The target is a CI-like repressor, possibly just one domain of it, and the binder is a nanobody of 119 residues. All structures and binding effects described here are computed rather than measured.

Target sequence: MDIDRIIARIRELMDRRGMQITTLADRAGIARPAMSRLLGGKVKNPTLDTLDNIAKALEVPTRELFPPEDSEIKGYIEMDEKVIVVKSRADLERIIEGQKE

Starting nanobody: QVKLQESGGGLVQPGGSLRLSCASSVPISTLLFMGWYRQAPGKQRELVAGIYDTGRTYYADSVKGRFTISRDDAKNTVFLQMNSLTTEDTAVYYCNALRYLGGRISFYWGQGTQVTVSS

Modelled complex:
Amino acid sequence: MDIDRIIARIRELMDRRGMQITTLADRAGIARPAMSRLLGGKVKNPTLDTLDNIAKALEVPTRELFPPEDSEIKGYIEMDEKVIVVKSRADLERIIEGQKE
Amino acid sequence: QVKLQESGGGLVQPGGSLRLSCASSVPISTLLFMGWYRQAPGKQRELVAGIYDTGRTYYADSVKGRFTISRDDAKNTVFLQMNSLTTEDTAVYYCNALRYLGGRISFYWGQGTQVTVSS
């Protein structure tokens, strides 16, 4: 997962709105220390609910948290309460065909 | 919301054939992938065969040469032709579909259809 790119996008959206990390945390319903760990890159697999709440707090669709790229197969999968970033068609196919559990 | 309805399961003798069908409530041309998983008692669910929106197919090693997946977009249906069945193919077979919408890839599952290979 390329969580660092997602974090960079969240920070970009915060900057556009003049929103501080404490305000984002409060609006997303996420404890301020947990938000700090997330934005600091210490949470490797945030839940879809976490990303949805952050997107809602930023008033954007969840897709806007993912960096824009040229591939049409770029997104995320929720699996076992974790978000797995899909970076390409090849990445998707590897996840689907290699997953055993 | 994608709803999947399996059919075609049943009891068959070793060496026999069955054809599974999975009808989708949405056009399958809008789905990224459709596939069949199976789960035998006490075992993990495993991907058996699949077909991507590009037309590329996948088969587990255990079924290559015996199973064929195909799609009929006009009927919104994916088929699994299962030939040369053995007792090791006995399982519940689940239809699966992946939908890509708004940056999210969502999984949808049918309720399953029983395939029993027995003398």

Residues are numbered sequentially along each chain, not by an antibody scheme. The starting nanobody gathers F33, L47, L98 and F107 around the target's I96, while its CDR2 loop forms salt bridges with target R89, E93 and E97. Its CDR3 loop runs beside a target strand, making backbone hydrogen bonds to Y76.

Binder L98 rests against target I96, and G103 pairs its backbone with target Y76, both from CDR3. What does L98E/G103F do to predicted affinity? It lowers it, and the starting design stays. The variant has no reliable docked position. A charge beside greasy I96 or a bulky ring at the strand could be responsible, but the two cannot be separated.

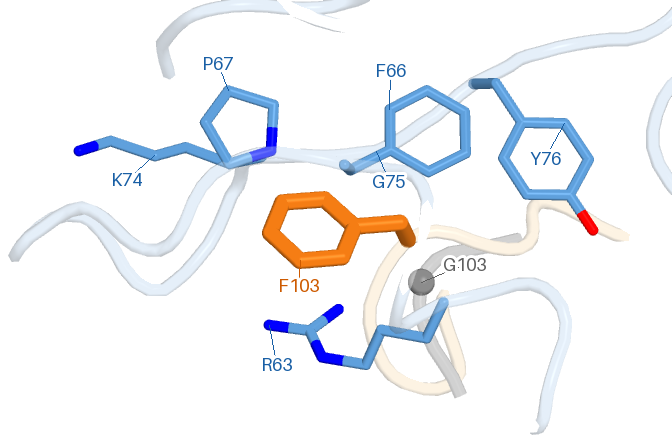
G103F laid onto the earlier pose near target K74, G75 and Y76, with the old side chain gray, the new one orange and the target's residues blue. Dashes in these pictures mark polar contacts in a single prediction; the text follows the consensus of the predictions, so the two can differ.

In CDR2, R56 forms salt bridges with target E93 and E97, while Y100 in CDR3 lies against target I73 and K74 and hydrogen-bonds to the backbone of E72 and K74. Is a colleague right to expect R56H/Y100E to bind more poorly? No, predicted binding is comparable, and the starting design is kept. The binder settles differently, with H56 only grazing the glutamates and E100 finding no lasting partner. These losses do not explain the even result.

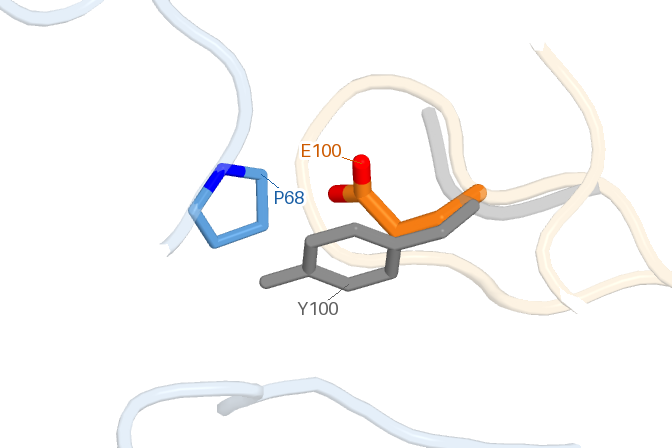
Y100E near target P68, with the old binder laid onto the new pose.

At the CDR3 tip, G102 just brushes target R63, and G103 holds its backbone bond to target Y76. Would you expect G102L/G103E to loosen the binder's hold? No, the modelled hold tightens, making this the best design so far. L102 reaches L13, R16 and E64 on the target's helices, E103 keeps the backbone bond, and binder I105 gains target L92. The leucine plausibly covers surface that glycine left bare, though both mutations carry forward together.

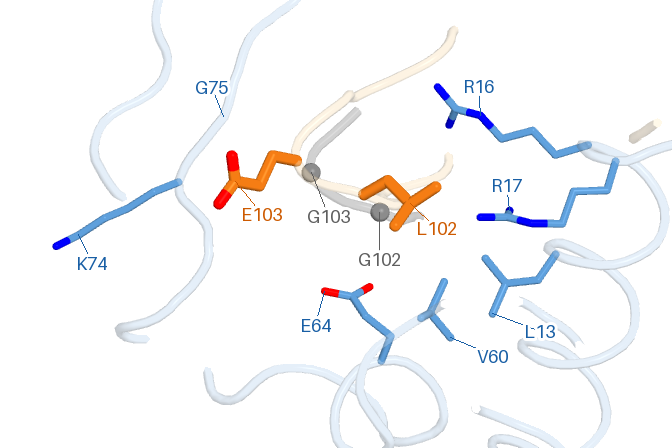
G102L/G103E near target L13, R16, V60 and E64, with the old binder laid onto the new pose.

Y58 in CDR2 leans on the target's helical E97. Does Y58Q hurt binding? Yes, it is predicted to, and it is dropped. No dependable pose emerges. A broad ring probably covers the glutamate's carbon chain better than a flexible amide can.

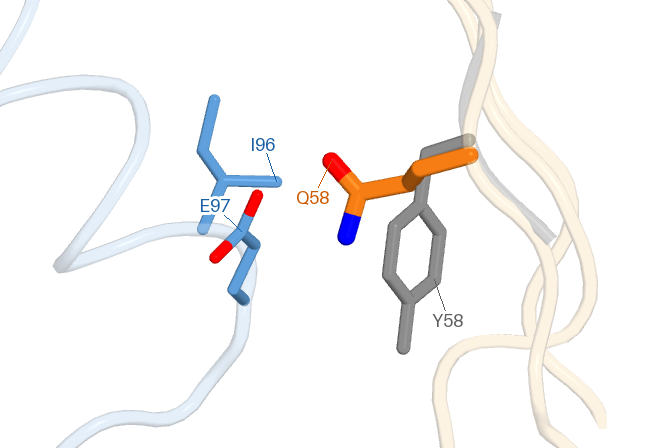
Y58Q beside target I96 and E97.

Besides Y58 on target E97, the binder has L101 in CDR3 against target E12 and L13. Relative to the best design so far, would Y58Q/L101R be expected to raise or lower binding? Lower it, and by a lot. Again the binder cannot be placed with confidence. The drop exceeds that of Y58Q alone, suggesting that arginine adds a penalty of its own.

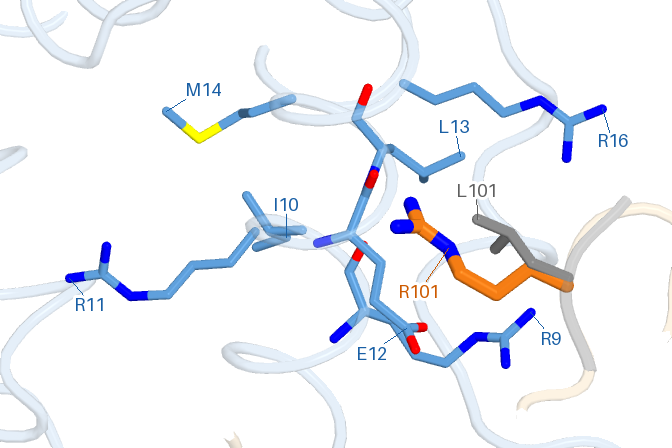
L101R laid onto the earlier pose near target R9, E12, L13 and R16.

Y59 in CDR2 has no regular partner, whereas R104 in CDR3 touches and hydrogen-bonds to target Y76, forms a salt bridge with E78 and sits near the like-charged R16. Is binding preserved in Y59Q/R104I? Yes, essentially preserved in the prediction, so the best design so far stands. Q59 stays out of contact, I104 still lies on Y76, and binder Y100 picks up target I73. Relief from repulsion may offset the lost polar bonds.

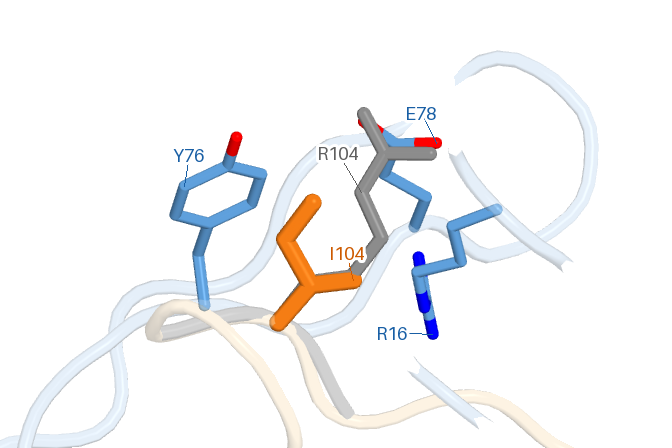
R104I among target R16, Y76 and E78.

S29 in CDR1 skims target R5, and R99 in CDR3 lies against target E12, forming a salt bridge. What does S29T/R99L do to predicted affinity? It raises it greatly, and this becomes the best design so far. T29 lightly meets target D2 and R5, and L99 stays against E12. Binder V26, P27 and Y100 gain target A8, D4 and E72, respectively. Removing a positive charge near the target's R9 and R16 may let the loops settle closer, although neither mutation is tested alone.

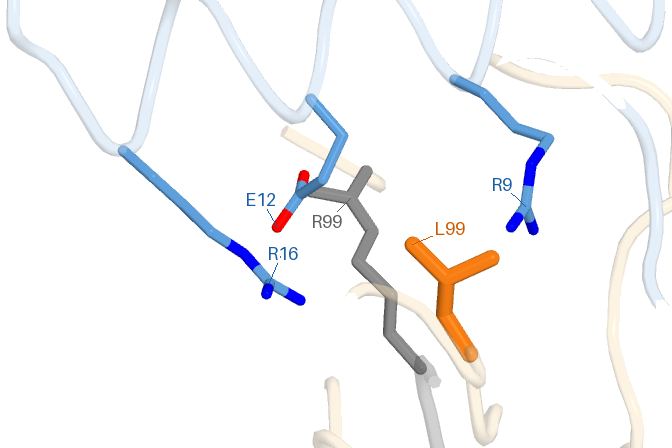
R99L beside target R9, E12 and R16.

T30 in CDR1 rests on target R5, while I105 in CDR3 bonds to the backbone of target Y76 and nestles among I77, V86 and L92. Is it true that T30E/I105E should bind more poorly? Yes, it is predicted to be far weaker and is set aside. The binder moves, E30 has no stable contact, and the hold on target D4 and A8 goes. E105 makes backbone bonds to target Y76 and E78 but leaves the hydrophobic cluster. That cluster probably rejects a charge, though T30E may share the blame.

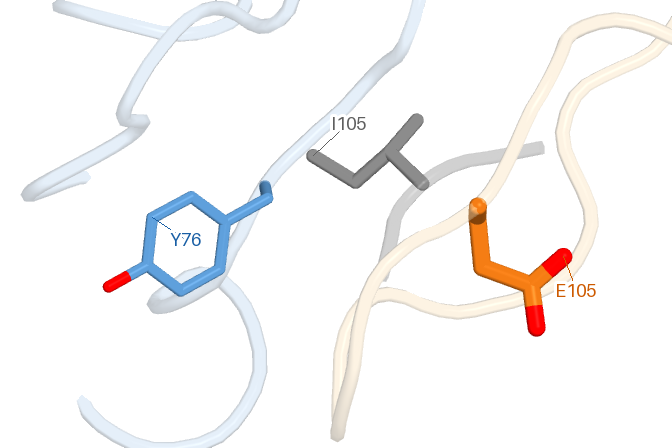
I105E near target Y76, with the old binder laid onto the new pose.

Y52 in CDR2 lies on target E93 and hydrogen-bonds to E97. Would you expect Y52R to loosen the hold? Yes, the computed hold loosens sharply, so tyrosine stays. R52 forms salt bridges with target D70 and E93, and a few contacts appear elsewhere, but binder D53 and T54 lose target R89, and L47 loses I96. The ring seems to seat this whole region in a way that matching charges cannot replace.

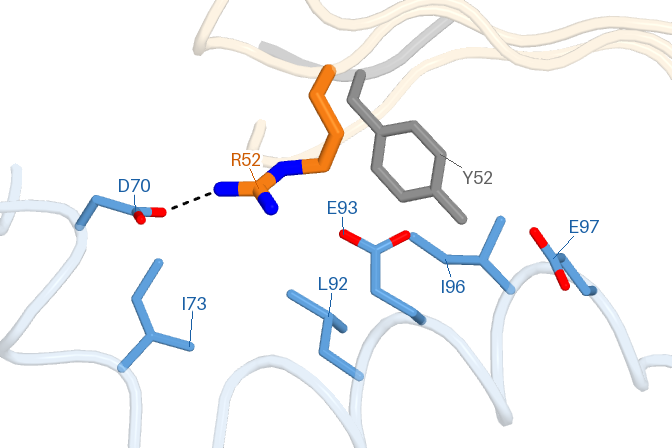
Y52R among target D70, E93, I96 and E97.

F33 in CDR1 presses on target I96, and binder L101 now lies along target E12, L13 and R16, with a backbone hydrogen bond to R16. Does F33L/L101T hurt binding? Yes, badly in the model, and neither mutation is kept. L33 hardly reaches I96, while T101 retains L13 and R16 but loses E12. Both side chains shrink, so thinner packing at either site could account for it.

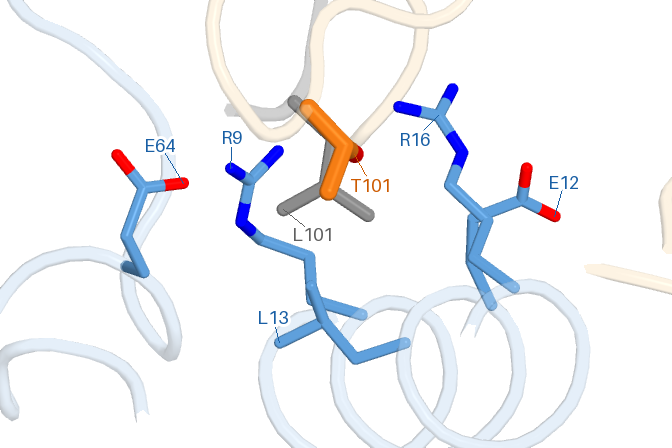
L101T near target E12, L13 and R16.

With L101 spanning that same stretch of target E12, L13 and R16, would L101R alone be expected to raise or lower binding? Lower it steeply, so leucine remains. R101 finds a salt bridge with target E64 but sits close to positive R16, and the binder's contacts with target D4, A8 and E72 disappear. Repulsion and lost hydrophobic contact likely outweigh the new ion pair.

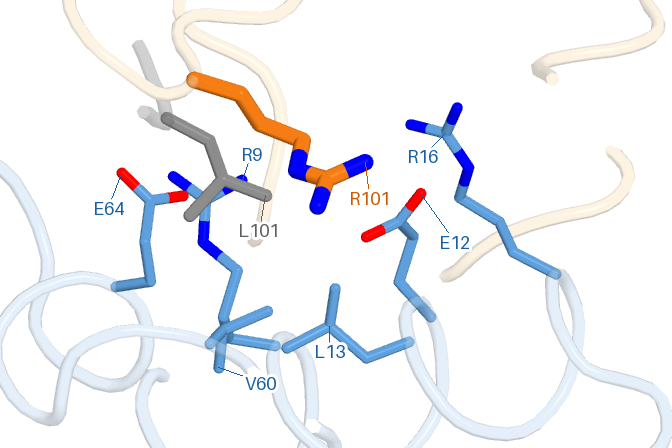
L101R among target L13, R16 and E64.

The ring of binder Y100 lies among target P68, E72, I73 and K74, with hydrogen bonds to the backbone of E72 and K74, and its own backbone bonds to target R9. Is binding preserved in Y100F? It is predicted to be preserved and improved, giving a new best design so far. F100 keeps the ring contacts and the bond to R9, and binder L32 gains target L92. The hydroxyl's bonds look dispensable, as the earlier design containing Y100E also hinted, and may not repay the cost of shedding water.

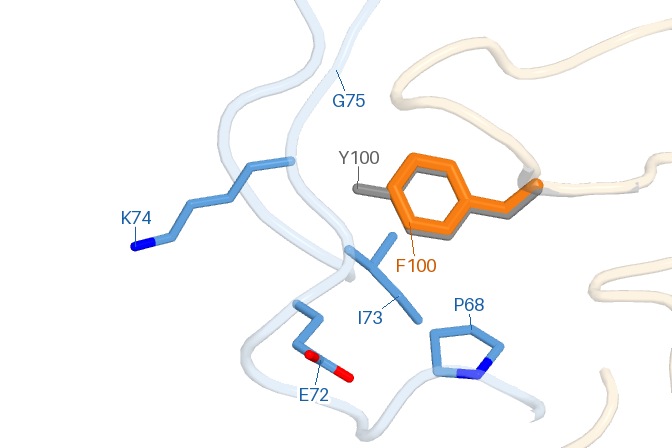
Y100F among target P68, E72, I73 and K74.

Binder L101 covers target E12, L13 and R16, while R104 touches target Y76 and sits near R16. What does L101R/R104I do to predicted affinity? It lowers it greatly, and the pair is discarded. I104 keeps Y76, and R101 forms a salt bridge with E12 but crowds R16. CDR1 also rearranges, losing contacts with target D4 and R5. Since R104I appeared earlier in a neutral pair, L101R is the likelier cause.

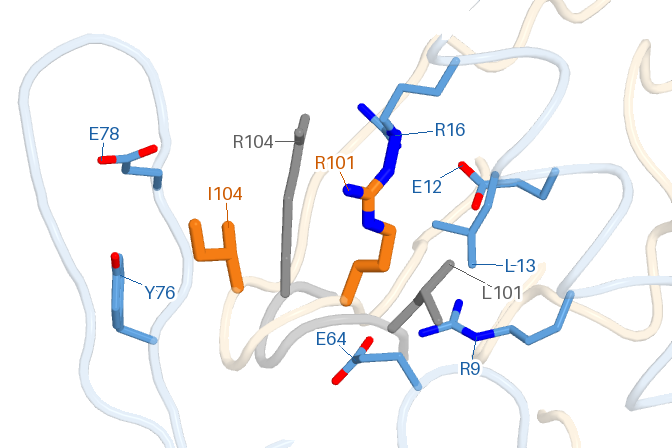
L101R/R104I near target E12, R16, Y76 and E78.

Binder T30 meets target R5, and L101 lies farther along that helix, on E12, L13 and R16. Would a colleague be right to think T30V/L101R binds more poorly? Yes, the prediction is much weaker, and the best design so far is unchanged. V30 moves to target A8, R9 and E12, while R101 pairs with E12 but lies near both R9 and R16. Like charges probably dominate, leaving the valine's effect unknown.

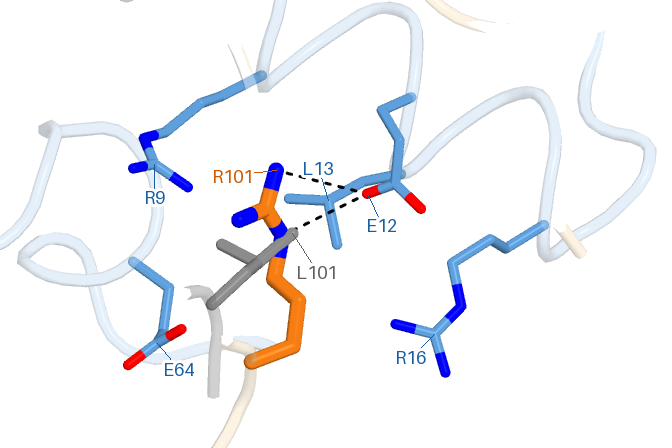
L101R near target R9, E12 and R16.

With T30 on target R5 and Y108 of CDR3 hydrogen-bonded to target E12, would you expect T30D/Y108F to loosen the hold? Yes, it loosens in the model, so both original residues stay. D30 gains salt bridges with target R5 and R9, F108 touches E12 without the hydrogen bond, and binder L32 loses target L92. Exposed salt bridges often yield little and may not cover those losses, but neither mutation can be singled out.

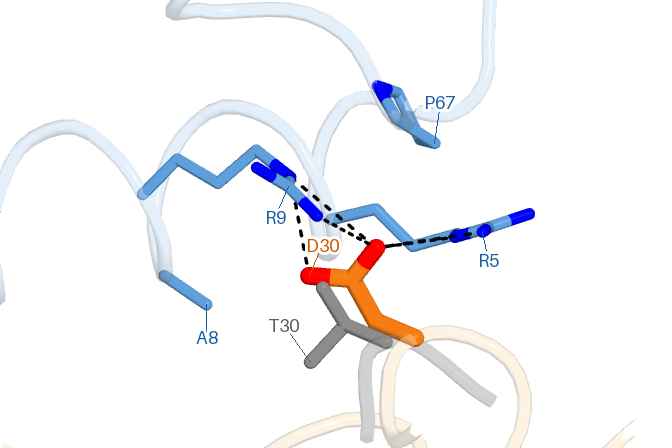
T30D near target R5, A8 and R9.

Binder L101 still rests on target E12, L13 and R16. Does L101R alone hurt binding now that F100 is its neighbour? Yes, predicted binding falls heavily, and leucine is retained. R101 touches L13 and R16, while CDR1 slides along the helix, away from target D4 and R5. Closeness to R16 recurs in every arginine variant with a reliable pose, which points to repulsion.

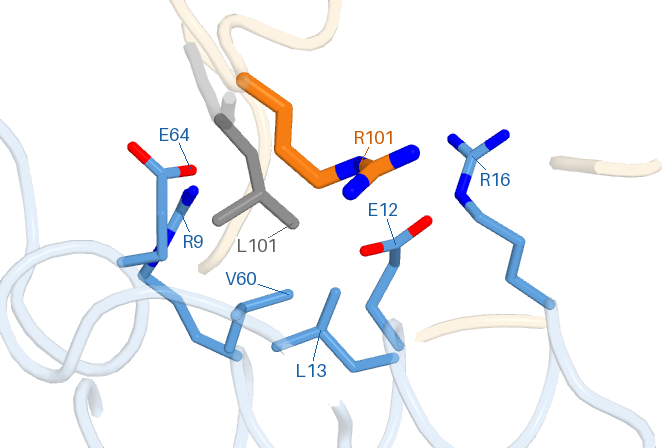
L101R beside target E12, L13 and R16.

Next to L101 on target E12, L13 and R16, binder L102 now contacts target L13, V60 and E64, with a backbone hydrogen bond to E64. Would L101S/L102G be expected to raise or lower binding? Lower it drastically, so it is not adopted. Neither new residue keeps a consistent contact, the binder repositions, and CDR1 loses contacts with target D4, R5 and A8. The two leucines appear to anchor the loop around target L13.

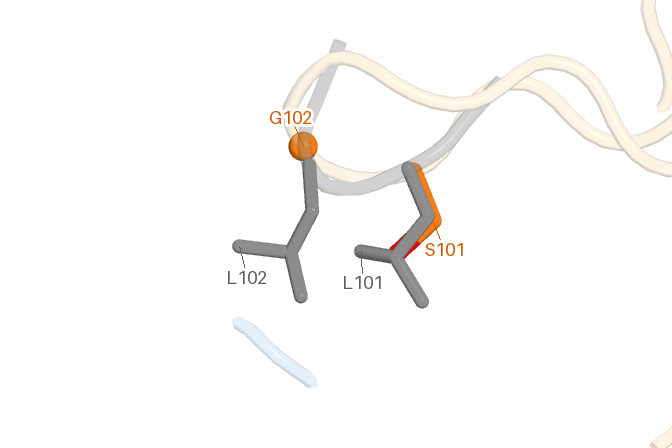
L102G/L101S, with the old binder laid onto the new pose.

Binder L102 sits against target L13, V60 and E64. Is binding preserved with L102G alone? No, it is predicted to be reduced, though less than with L101S added, and leucine stays. G102 keeps the backbone bond to E64 but none of the packing. Binder L101 gains target R9, while L32 loses L92. This suggests that the leucine side chain itself contributes.

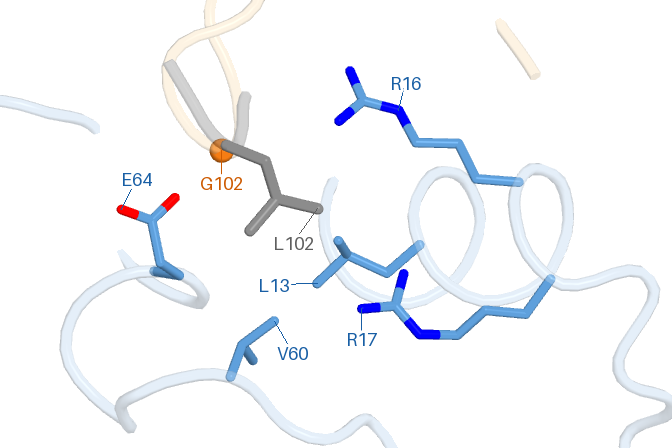
L102G near target L13, V60 and E64.

The best design overall carries S29T/R99L/Y100F/G102L/G103E. It has a confidently modelled interface and is predicted to bind far better than the start.

Final nanobody: QVKLQESGGGLVQPGGSLRLSCASSVPITTLLFMGWYRQAPGKQRELVAGIYDTGRTYYADSVKGRFTISRDDAKNTVFLQMNSLTTEDTAVYYCNALLFLLERISFYWGQGTQVTVSS

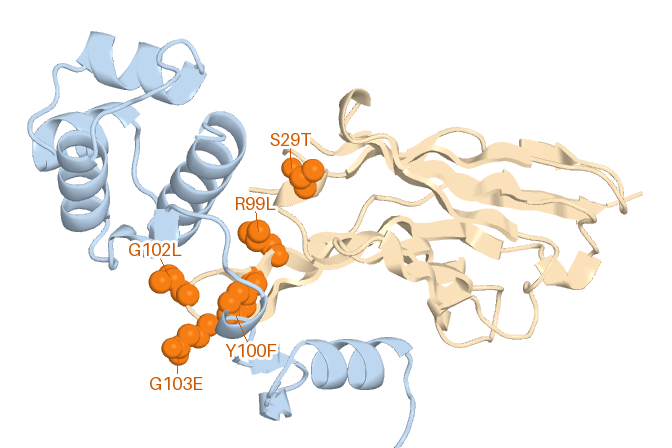
The final complex, with the target pale blue, the binder pale orange and the side chains that differ from the start as orange spheres.

For this target, the predictions favor a largely hydrophobic CDR3. Leucines at binder 101 and 102 cover the patch around target L13, and phenylalanine at 100 lies against the target loop from P68 to K74. Binder 103 and 105 pair their backbones with target Y76. In CDR2, the predictions favor tyrosines at 52 and 58, against target E93 and E97.

Evidence from paired mutations also supports leucine at binder 99 with threonine at 29, isoleucine at 105 for target I77, V86 and L92, and F33 and L98 around target I96. Positions 56, 59 and 104 seem more forgiving.

The predictions argue against arginine at binder 52 or 101, against shrinking the leucines at the CDR3 tip, and, less directly, against acids at 98 or 105. Although the target's surface is rich in charges, no design that trades a well-packed side chain for a new salt bridge comes out ahead.